Binder swaps around a phenylalanine on the phosphatase-domain protein of Methylophaga aminisulfidivorans

The most distinctive residue of this site was a phenylalanine on a target helix, which the starting binder touched from two of its own helices and the loop between them. The target was the polynucleotide kinase PNKP phosphatase domain-containing protein from Methylophaga aminisulfidivorans, and the binder was a 93-residue minibinder. Structures and outcomes alike were computed; nothing was measured in a laboratory, so every effect on binding below is a model's prediction.

Target sequence: MTDKPLYIFDIDGTLANIEHRLHFIKSEKQDWESFNKECFYDQPYKDICFLAMSLMMSSDVYFFTGRMDKPEDEVRINTWKWLERNLNSYIDEERLVMRANSDYRPDDIVKEEMYKNMLQEDKDRLICVFDDRQRVVDMWRSIGVRCLQVKEGDY
Starting binder sequence: SKDRDDAHLKDILKNVHIAEDMLDDMDDDDDDDDDDDDDDDDDDDDRRRRRRFLRPVRKLDKSVLRRLIKLMKRLLREFGFDEDDDRRRRRRR

A model of the two together, with the target as the first chain:
């Protein structure tokens, strides 16, 4: 059992700016394949990425993302490579926890399940979660987990 | 454990103080090119890790660095650290 503090970071809207690919899904004819494949090219939110790097010096950092682990679109591998590049660190594959393929439930439901699936020892050392979406932030707080909302003007 | 949480918080606080000093140096228009990588042959992994983190921090835009400092301070407040206490310590320098 490790005694290190543990943190959870969301990816989309927290570490990664996804605005450049939103147009693929904004219309009624959503192009999820292109949306997913373009995740490799997301620009980092550098302040949040450097926060994560700072915390990684003396804590365990996990990534809980609503990105769907869809193998044909290479979402997991491209997300993992993106994290390693932008956090300038090797990222243990088990630290990247993704929405299962074909799981279309809302983000807050999916992330609550990811939390429930954590080992109790990891839950016990969890300090806080960083996320930008109000629905997800509200979920974390409702189950007694500290959550810092990273977007300006998001309450 | 509380001992590990305390050590972690001290690391965060140290990074805040160093980042604030970097920001002040940028305002003075001094190019402080203090390269830490050449003097750390010791077995102190914490010093090596901090130096590798802080080197790229020196290359951040001022606005990004300010936001990073604010985020780290916001996290410290969740543990009971106060901005006024941090300011008092910095005034000595």
């Amino acid at each position: 059992m490790t005694d290190k503090p543990l943190y959870i970071f969301d990816i989309d809207g927290t570490l990664a700016n996804i605005e450049h690919r939103l147009h693929f899904i904004k219309s009624e004819k959503q192009d999820w394949e292109s949306f997913n494949k373009e995740c490799f090219y997301d620009q980092p939110y550098k302040d949040i990425c450097f926060l994560a790097m700072s915390l990684m010096m003396s804590s365990d950092v996990y990534f809980f993302t609503g990105r769907m682990d869809k193998p044909e679109d290479e979402v997991r591998i491209n997300t993992w490579k993106w994290l390693e590049r932008n956090l300038n660190s090797y990222i243990d594959e088990e630290r990247l926890v993704m929405r299962a393929n074909s799981d279309y439930r809302p983000d807050d439901i999916v992330k609550e399940e990811m939390y429930k699936n954590m080992l109790q020892e990891d839950k016990d050392r969890l300090i806080c979660v960083f996320d930008d979406r109000q629905r997800v932030v509200d979920m974390w707080r409702s189950i007694g987990v500290r959550c810092l909302q990273v977007k300006e003007g998001d309450y | 454990s509380k001992d590990r949480d305390d050590a972690h918080l001290k690391d965060i606080l140290k990074n805040v103080h160093i980042a604030e000093d970097m920001l002040d140096d940028m305002d003075d228009d001094d190019d402080d090119d203090d390269d830490d990588d050449d003097d750390d042959d010791d077995d102190d992994d914490d010093r090596r890790r901090r130096r590798r983190f802080l080197r790229p921090v020196r290359k951040l835009d001022k606005s990004v660095l300010r936001r990073l400092i604010k985020l780290m301070k916001r996290l410290l407040r969740e543990f009971g650290f106060d901005e006024d206490d941090d300011r008092r310590r910095r005034r000595r320098r």

That phenylalanine was the target's F50. In the starting model, the binder's F53, P56 and V57 (helix 2), L60 (loop) and L68 (helix 3) all touched it. Further along the same target helix, M57 met the binder's R50 and F53. Binder helix 1 lay near the target's P5, Y7, L55 and S58, with H8 hydrogen bonding to Y7 and S58. Binder helix 3 combined greasy contacts, such as L75 against Y7, L55, F130 and L148, with salt bridges from R67 to D47 and from E78 to R146. Each trial below was made from the best design so far, which at first was the starting design.

Trial 1 combined R50P+L75I, on binder helices 2 and 3. Predicted binding stayed about the same, and the starting design was kept. R50 had packed against the target's M57, while P50 had no steady contact. L75 had touched Y7, L55, F130 and L148; I75 kept only L55 and F130. H8 also lost its contacts with S58. Isoleucine is as greasy as leucine, which may have helped to preserve binding, but the pair hides what each swap did alone.

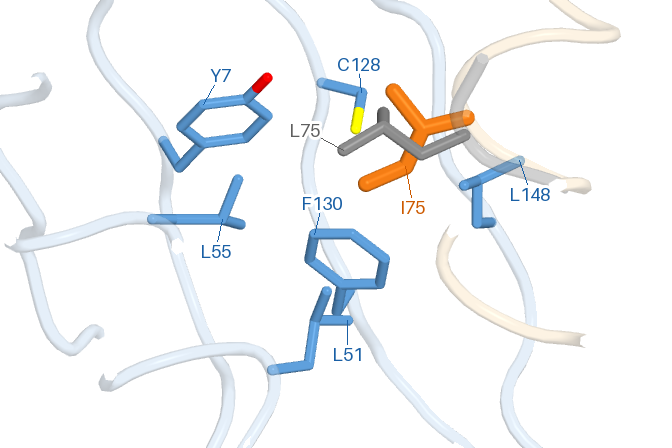
L75I in trial 1, with the old side chain in gray, the new one in orange and the target's Y7, L51, L55, C128, F130 and L148 in blue. Each close-up shows one of several predicted models, with close polar atoms joined by dashes; only those that persist from model to model count as bonds in the text.

Trial 2 tested H8N+V57A, on helices 1 and 2. The model again saw no clear change, so the starting design remained the best so far. N8 kept its packing on P5 and its hydrogen bond to Y7, but lost the histidine's contacts with L55 and S58. A57, though smaller than valine, still touched F50. Asparagine, like histidine, is polar and can hydrogen bond, a likely reason the swap at position 8 was tolerated.

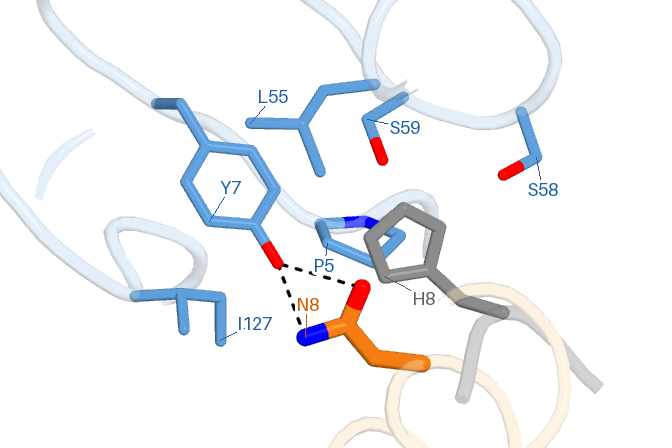
H8N in trial 2, shown with the target's P5, Y7, L55, S58, S59 and I127.

Trial 3 paired H8V+R67H, on helices 1 and 3. This pair was predicted to weaken binding by a large margin, and it was not carried forward. V8 touched only P5 and lost both hydrogen bonds, to Y7 and S58. H67 still packed on the target's D47 and hydrogen bonded to it, but the salt bridge of R67 was gone. Valine's side chain cannot hydrogen bond, which probably hurt at position 8, though the trial could not divide the damage between the two swaps.

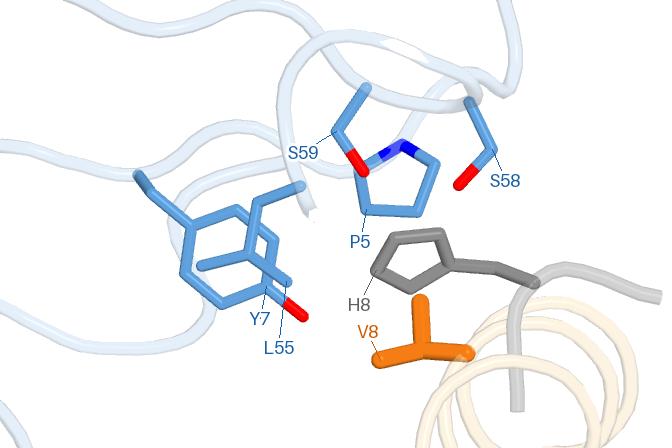
H8V in trial 3, shown with the target's P5, Y7, L55, S58 and S59.

Trial 4 joined N15S+F79L, the first on helix 1 and the second in the loop after helix 3. Binding was predicted to be about as tight as before, and the best design so far did not change. S15 kept the hydrogen bond that N15 had made to the target's S54. L79 held on to I127, as F79 had, and also touched R146. Both new side chains resembled the old ones in polarity, which fits the small effect.

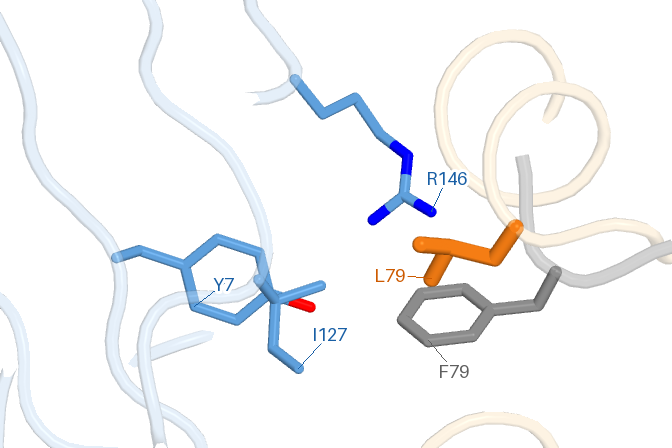
F79L in trial 4, shown with the target's Y7, I127 and R146.

Trial 5 made one swap, F53Y, on helix 2. The new design was predicted to bind more weakly, and the starting design stayed in place. F53 had packed firmly on F50, M53, S54 and M57; Y53 made only slight contact with F50, M53 and M57. Elsewhere, P56 lost its contact with F50, and H8 lost S58. Tyrosine is also aromatic, so its added polar hydroxyl was the likelier problem among these greasy neighbors.

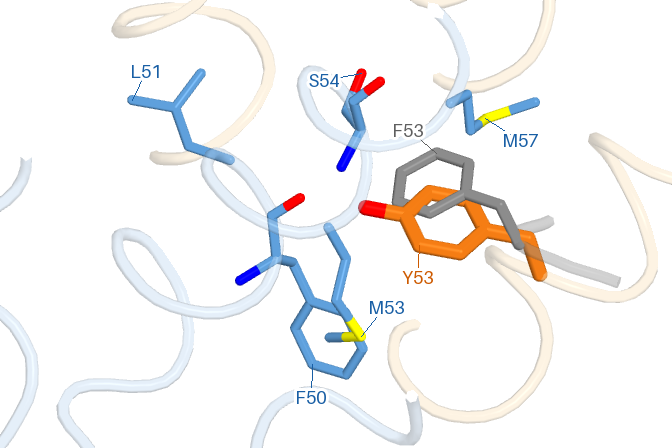
F53Y in trial 5, shown with the target's F50, L51, M53, S54 and M57.

Trial 6 was D11S, on helix 1. It was predicted to make no real difference, so the starting design was still the best so far. D11 had only grazed the target's S58, and S11 did the same. With so little contact on either side of the swap, losing the negative charge probably mattered little here.

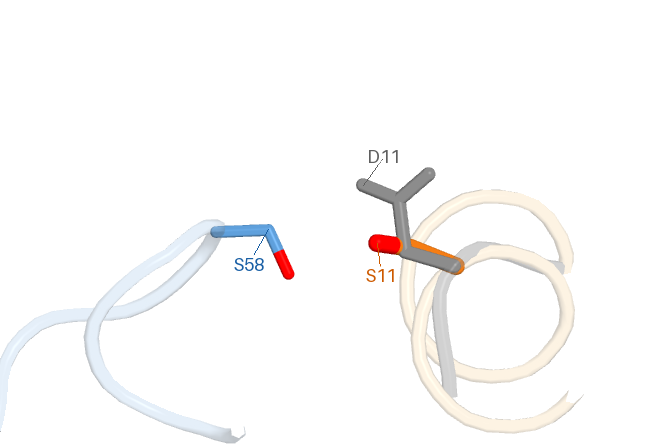
D11S in trial 6, shown with the target's S58.

Trial 7 changed two helix 3 residues, R67K+L71F. The pair was predicted to bind far more weakly and was dropped. K67 still packed on D47, but the salt bridge was lost even though lysine carries the same positive charge as arginine. F71 kept I48 and L51, gave up D47 and gained V150. F53 also lost its contact with F50. The larger phenylalanine may have fitted poorly, but the trial could not say which swap did the harm.

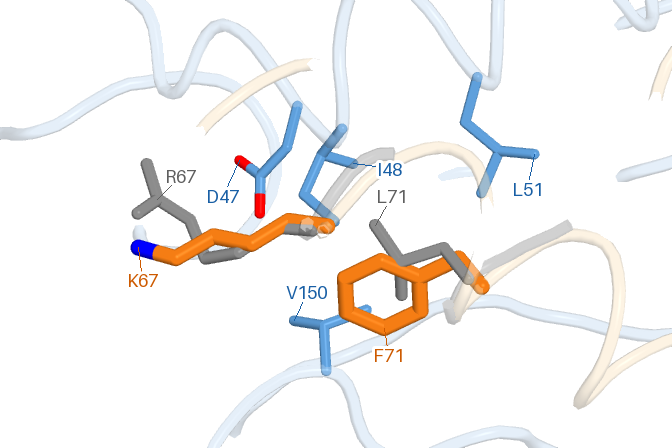
R67K+L71F in trial 7, shown with the target's D47, I48, L51 and V150.

Trial 8 was D46M, on helix 2. The swap was predicted to strengthen binding, and M46 was carried forward into the new best design so far. D46 had no steady contact with the target, whereas M46 packed on M57. Trading a charged side chain for a greasy one beside a greasy target residue is a plausible source of the gain. R74 was also no longer close to R141, a residue of like charge.

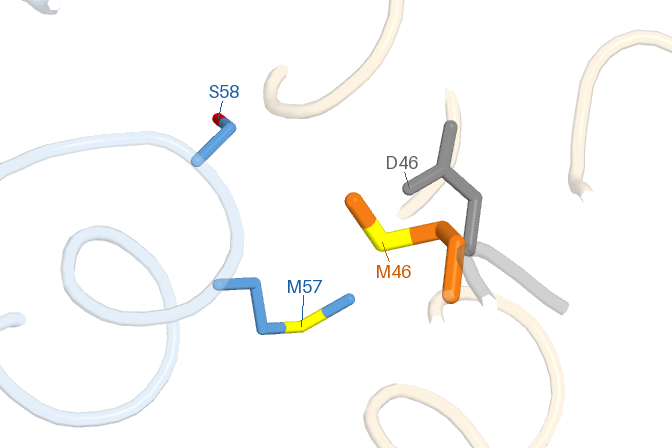
D46M in trial 8, shown with the target's M57 and S58.

Trial 9 combined D11Q+F53T, on helices 1 and 2, in the design that now held M46. It was predicted to weaken binding, so the M46 design was kept. Q11 lost the hydrogen bond that D11 had made to S58, and T53 had no steady contact where F53 had packed on F50, M53, S54 and M57. M46, R49 and R50 all lost their contacts with M57 too. Threonine is smaller and more polar than phenylalanine, a likely handicap at this spot, but the swap at position 11 may have contributed.

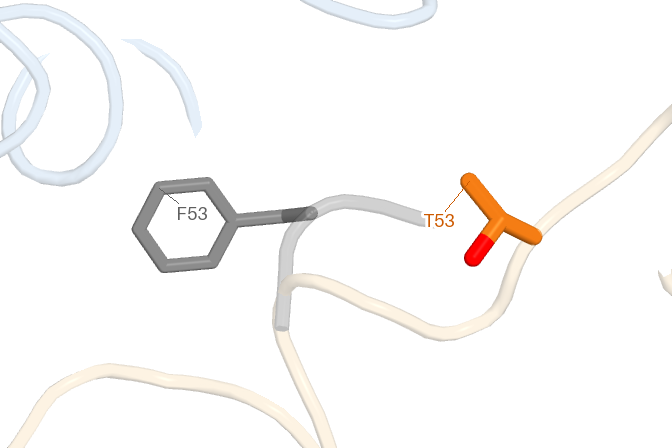
F53T in trial 9, with the old binder laid onto the new pose; no target residue was close enough to be drawn.

Trial 10 tested H8S, on helix 1. Predicted binding barely moved, and the M46 design remained the best so far. S8 still packed on P5 and Y7 and kept the hydrogen bond to Y7, though it lost the one to S58. L75 also let go of L55. Serine is smaller than histidine but still polar, which may be why it was accepted.

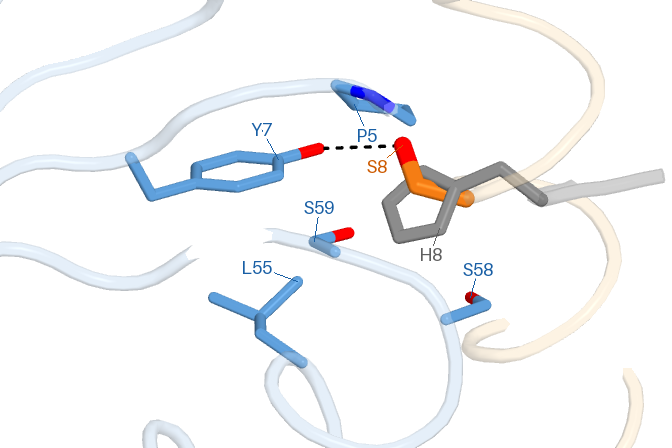
H8S in trial 10, shown with the target's P5, Y7, L55, S58 and S59.

Trial 11 brought D5L+V64T, on helices 1 and 3. Together they were predicted to make the binder hold more tightly, and both were carried forward. D5 had touched nothing steadily, while L5 packed on the target's I127. T64 kept the contacts of V64 with K46 and D47. R4 lost its contact with P5. The new greasy contact at I127 offers a likely reason for the gain, but the swaps were not tested apart.

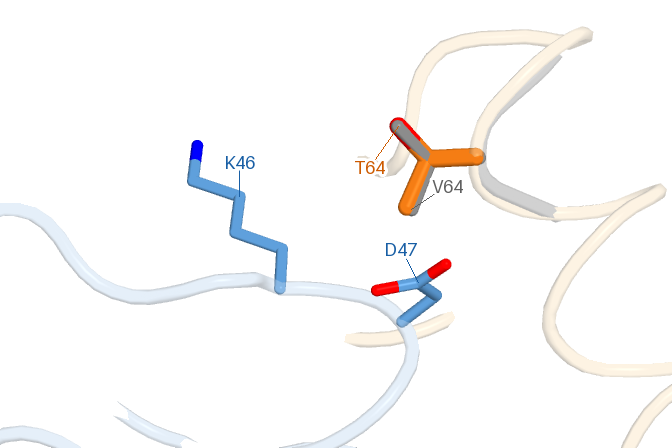
V64T in trial 11, shown with the target's K46 and D47.

Trial 12 was F79M, in the loop after helix 3. It left predicted binding about where it was, and the design with L5, M46 and T64 stayed the best so far. M79 held I127 but lost R146, and the neighboring E78 lost both its packing and its salt bridge with R146. Methionine is greasy like phenylalanine, which fits the kept contact, but the contacts do not explain why losing the salt bridge cost so little.

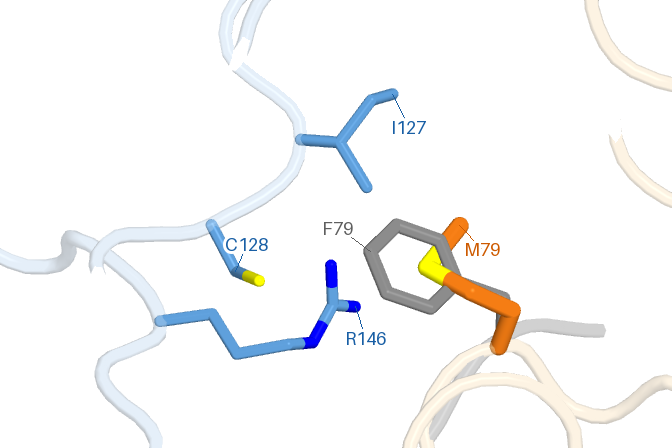
F79M in trial 12, shown with the target's I127, C128 and R146.

Trial 13 put a larger side chain on helix 3 with L75F. No clear change in binding was predicted, and L75 was retained. F75 kept Y7, L55 and L148 and added C128 and F130. Against that, M46 lost M57 and T64 lost D47, while I12 gained S54. The extra reach of the bulkier ring was perhaps offset by the contacts lost elsewhere.

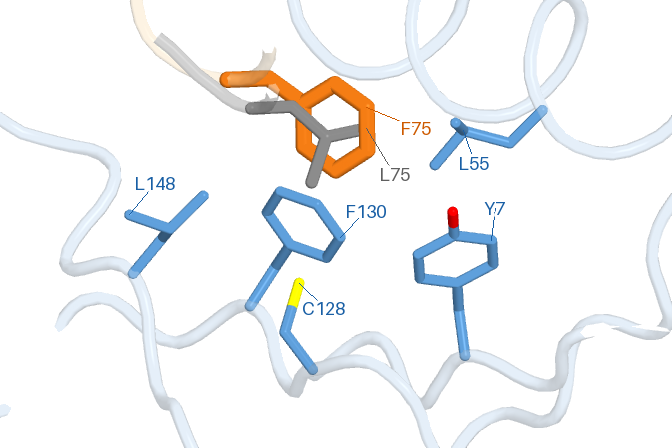
L75F in trial 13, shown with the target's Y7, L55, C128, F130 and L148.

Trial 14 paired D11S+A19T, both on helix 1. The outcome was predicted to be about even, so neither swap was kept. D11 had hydrogen bonded to S58, while S11 only grazed M57 and S58. Position 19 had no steady contact with either residue in place, so a small alanine-to-threonine change there had little to act on.

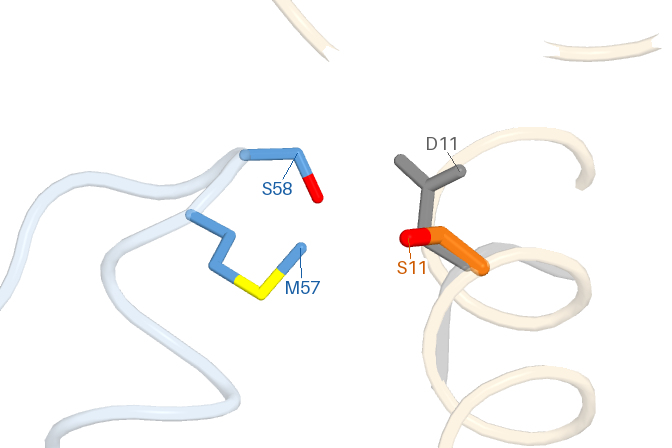
D11S in trial 14, shown with the target's M57 and S58.

Trial 15 was R4E, near the start of helix 1. Binding was predicted to be roughly unchanged, and R4 stayed. R4 had packed on the target's D3 and K4 and formed a salt bridge with D3. E4 still touched D3, but now as a like charge, and it lost K4. That reversal would be expected to hurt, so the contacts do not explain the tie.

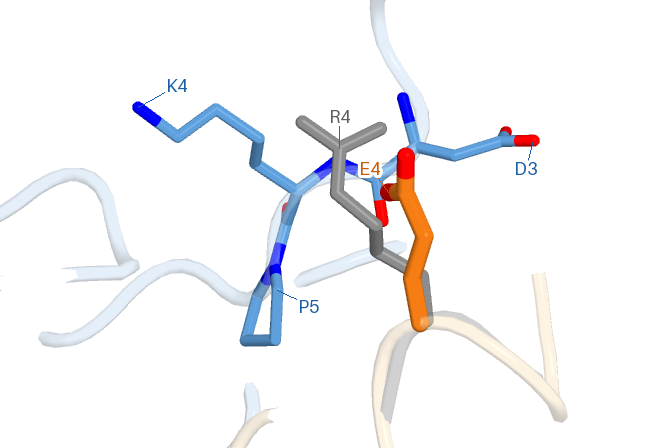
R4E in trial 15, shown with the target's D3, K4 and P5.

Trial 16 tested T64E, on helix 3. It was predicted to weaken binding severely, and T64 was kept. T64 had packed on K46 and D47, while E64 touched only K46. M46 and R49 also lost their contacts with M57. Bringing a negative charge near D47, itself negative, was a probable cause, despite the positive K46 close by.

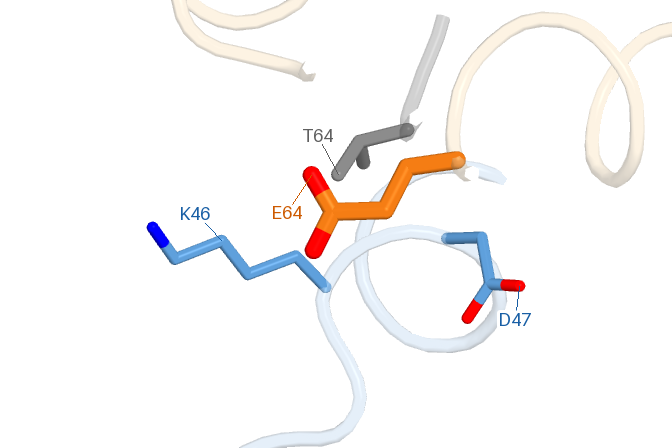
T64E in trial 16, shown with the target's K46 and D47.

Trial 17 returned to helix 2 with F53N. The design was predicted to bind more weakly, and F53 was retained. N53 had no steady contact with the target, so the packing on F50, M53, S54 and M57 disappeared. L5 also lost I127, and H8 lost L55 and its hydrogen bond to S58. A polar asparagine was probably a poor replacement for a greasy ring here.

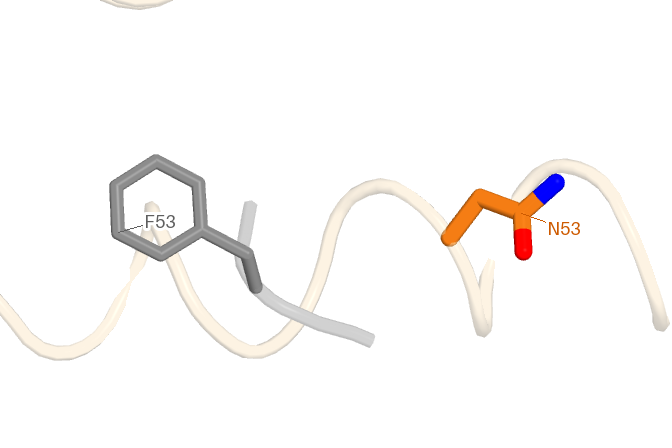
F53N in trial 17, with the old binder laid onto the new pose; no target residue was close enough to be drawn.

The overall best was therefore the design from trial 11, which differed from the start by D5L, D46M and V64T and was predicted to bind more tightly than it.

Final binder sequence: SKDRLDAHLKDILKNVHIAEDMLDDMDDDDDDDDDDDDDDDDDDDMRRRRRRFLRPVRKLDKSTLRRLIKLMKRLLREFGFDEDDDRRRRRRR

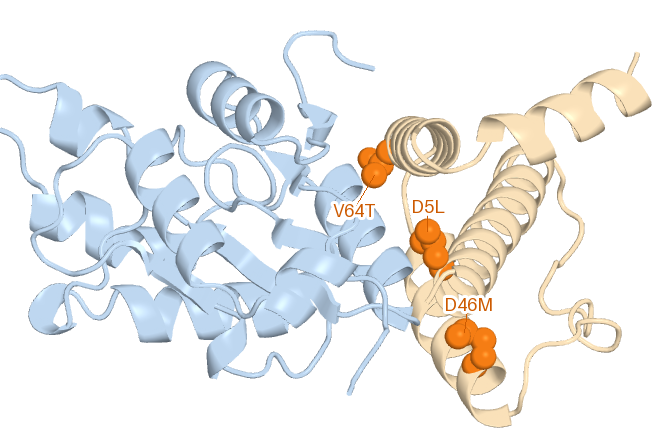
The whole final complex, with the target in pale blue, the binder in pale orange and the side chains that differ from the start as orange spheres.

Taken together, the predictions favored a binder that covered the target's F50 and M57 with greasy side chains. Binder position 53 called for phenylalanine: tyrosine, threonine and asparagine all did worse, though threonine was tried only alongside D11Q. Methionine suited position 46, next to M57. Leucine at position 5, against I127, came with a gain it shared with V64T.

Position 75 needed a greasy side chain, but leucine, isoleucine and phenylalanine ranked about alike, with isoleucine tried only beside R50P. Position 79 was similarly tolerant of leucine and methionine. At position 8, polar histidine, asparagine and serine all served, while valine appeared only in a pair that failed badly. Position 11 accepted serine.

Near D47, the predictions favored keeping R67 and its salt bridge, since both pairs that replaced it fared far worse, though neither isolated it. They also warned against a negative charge at position 64, where threonine was kept. The clearest things to avoid were polar replacements for F53 and glutamate at position 64.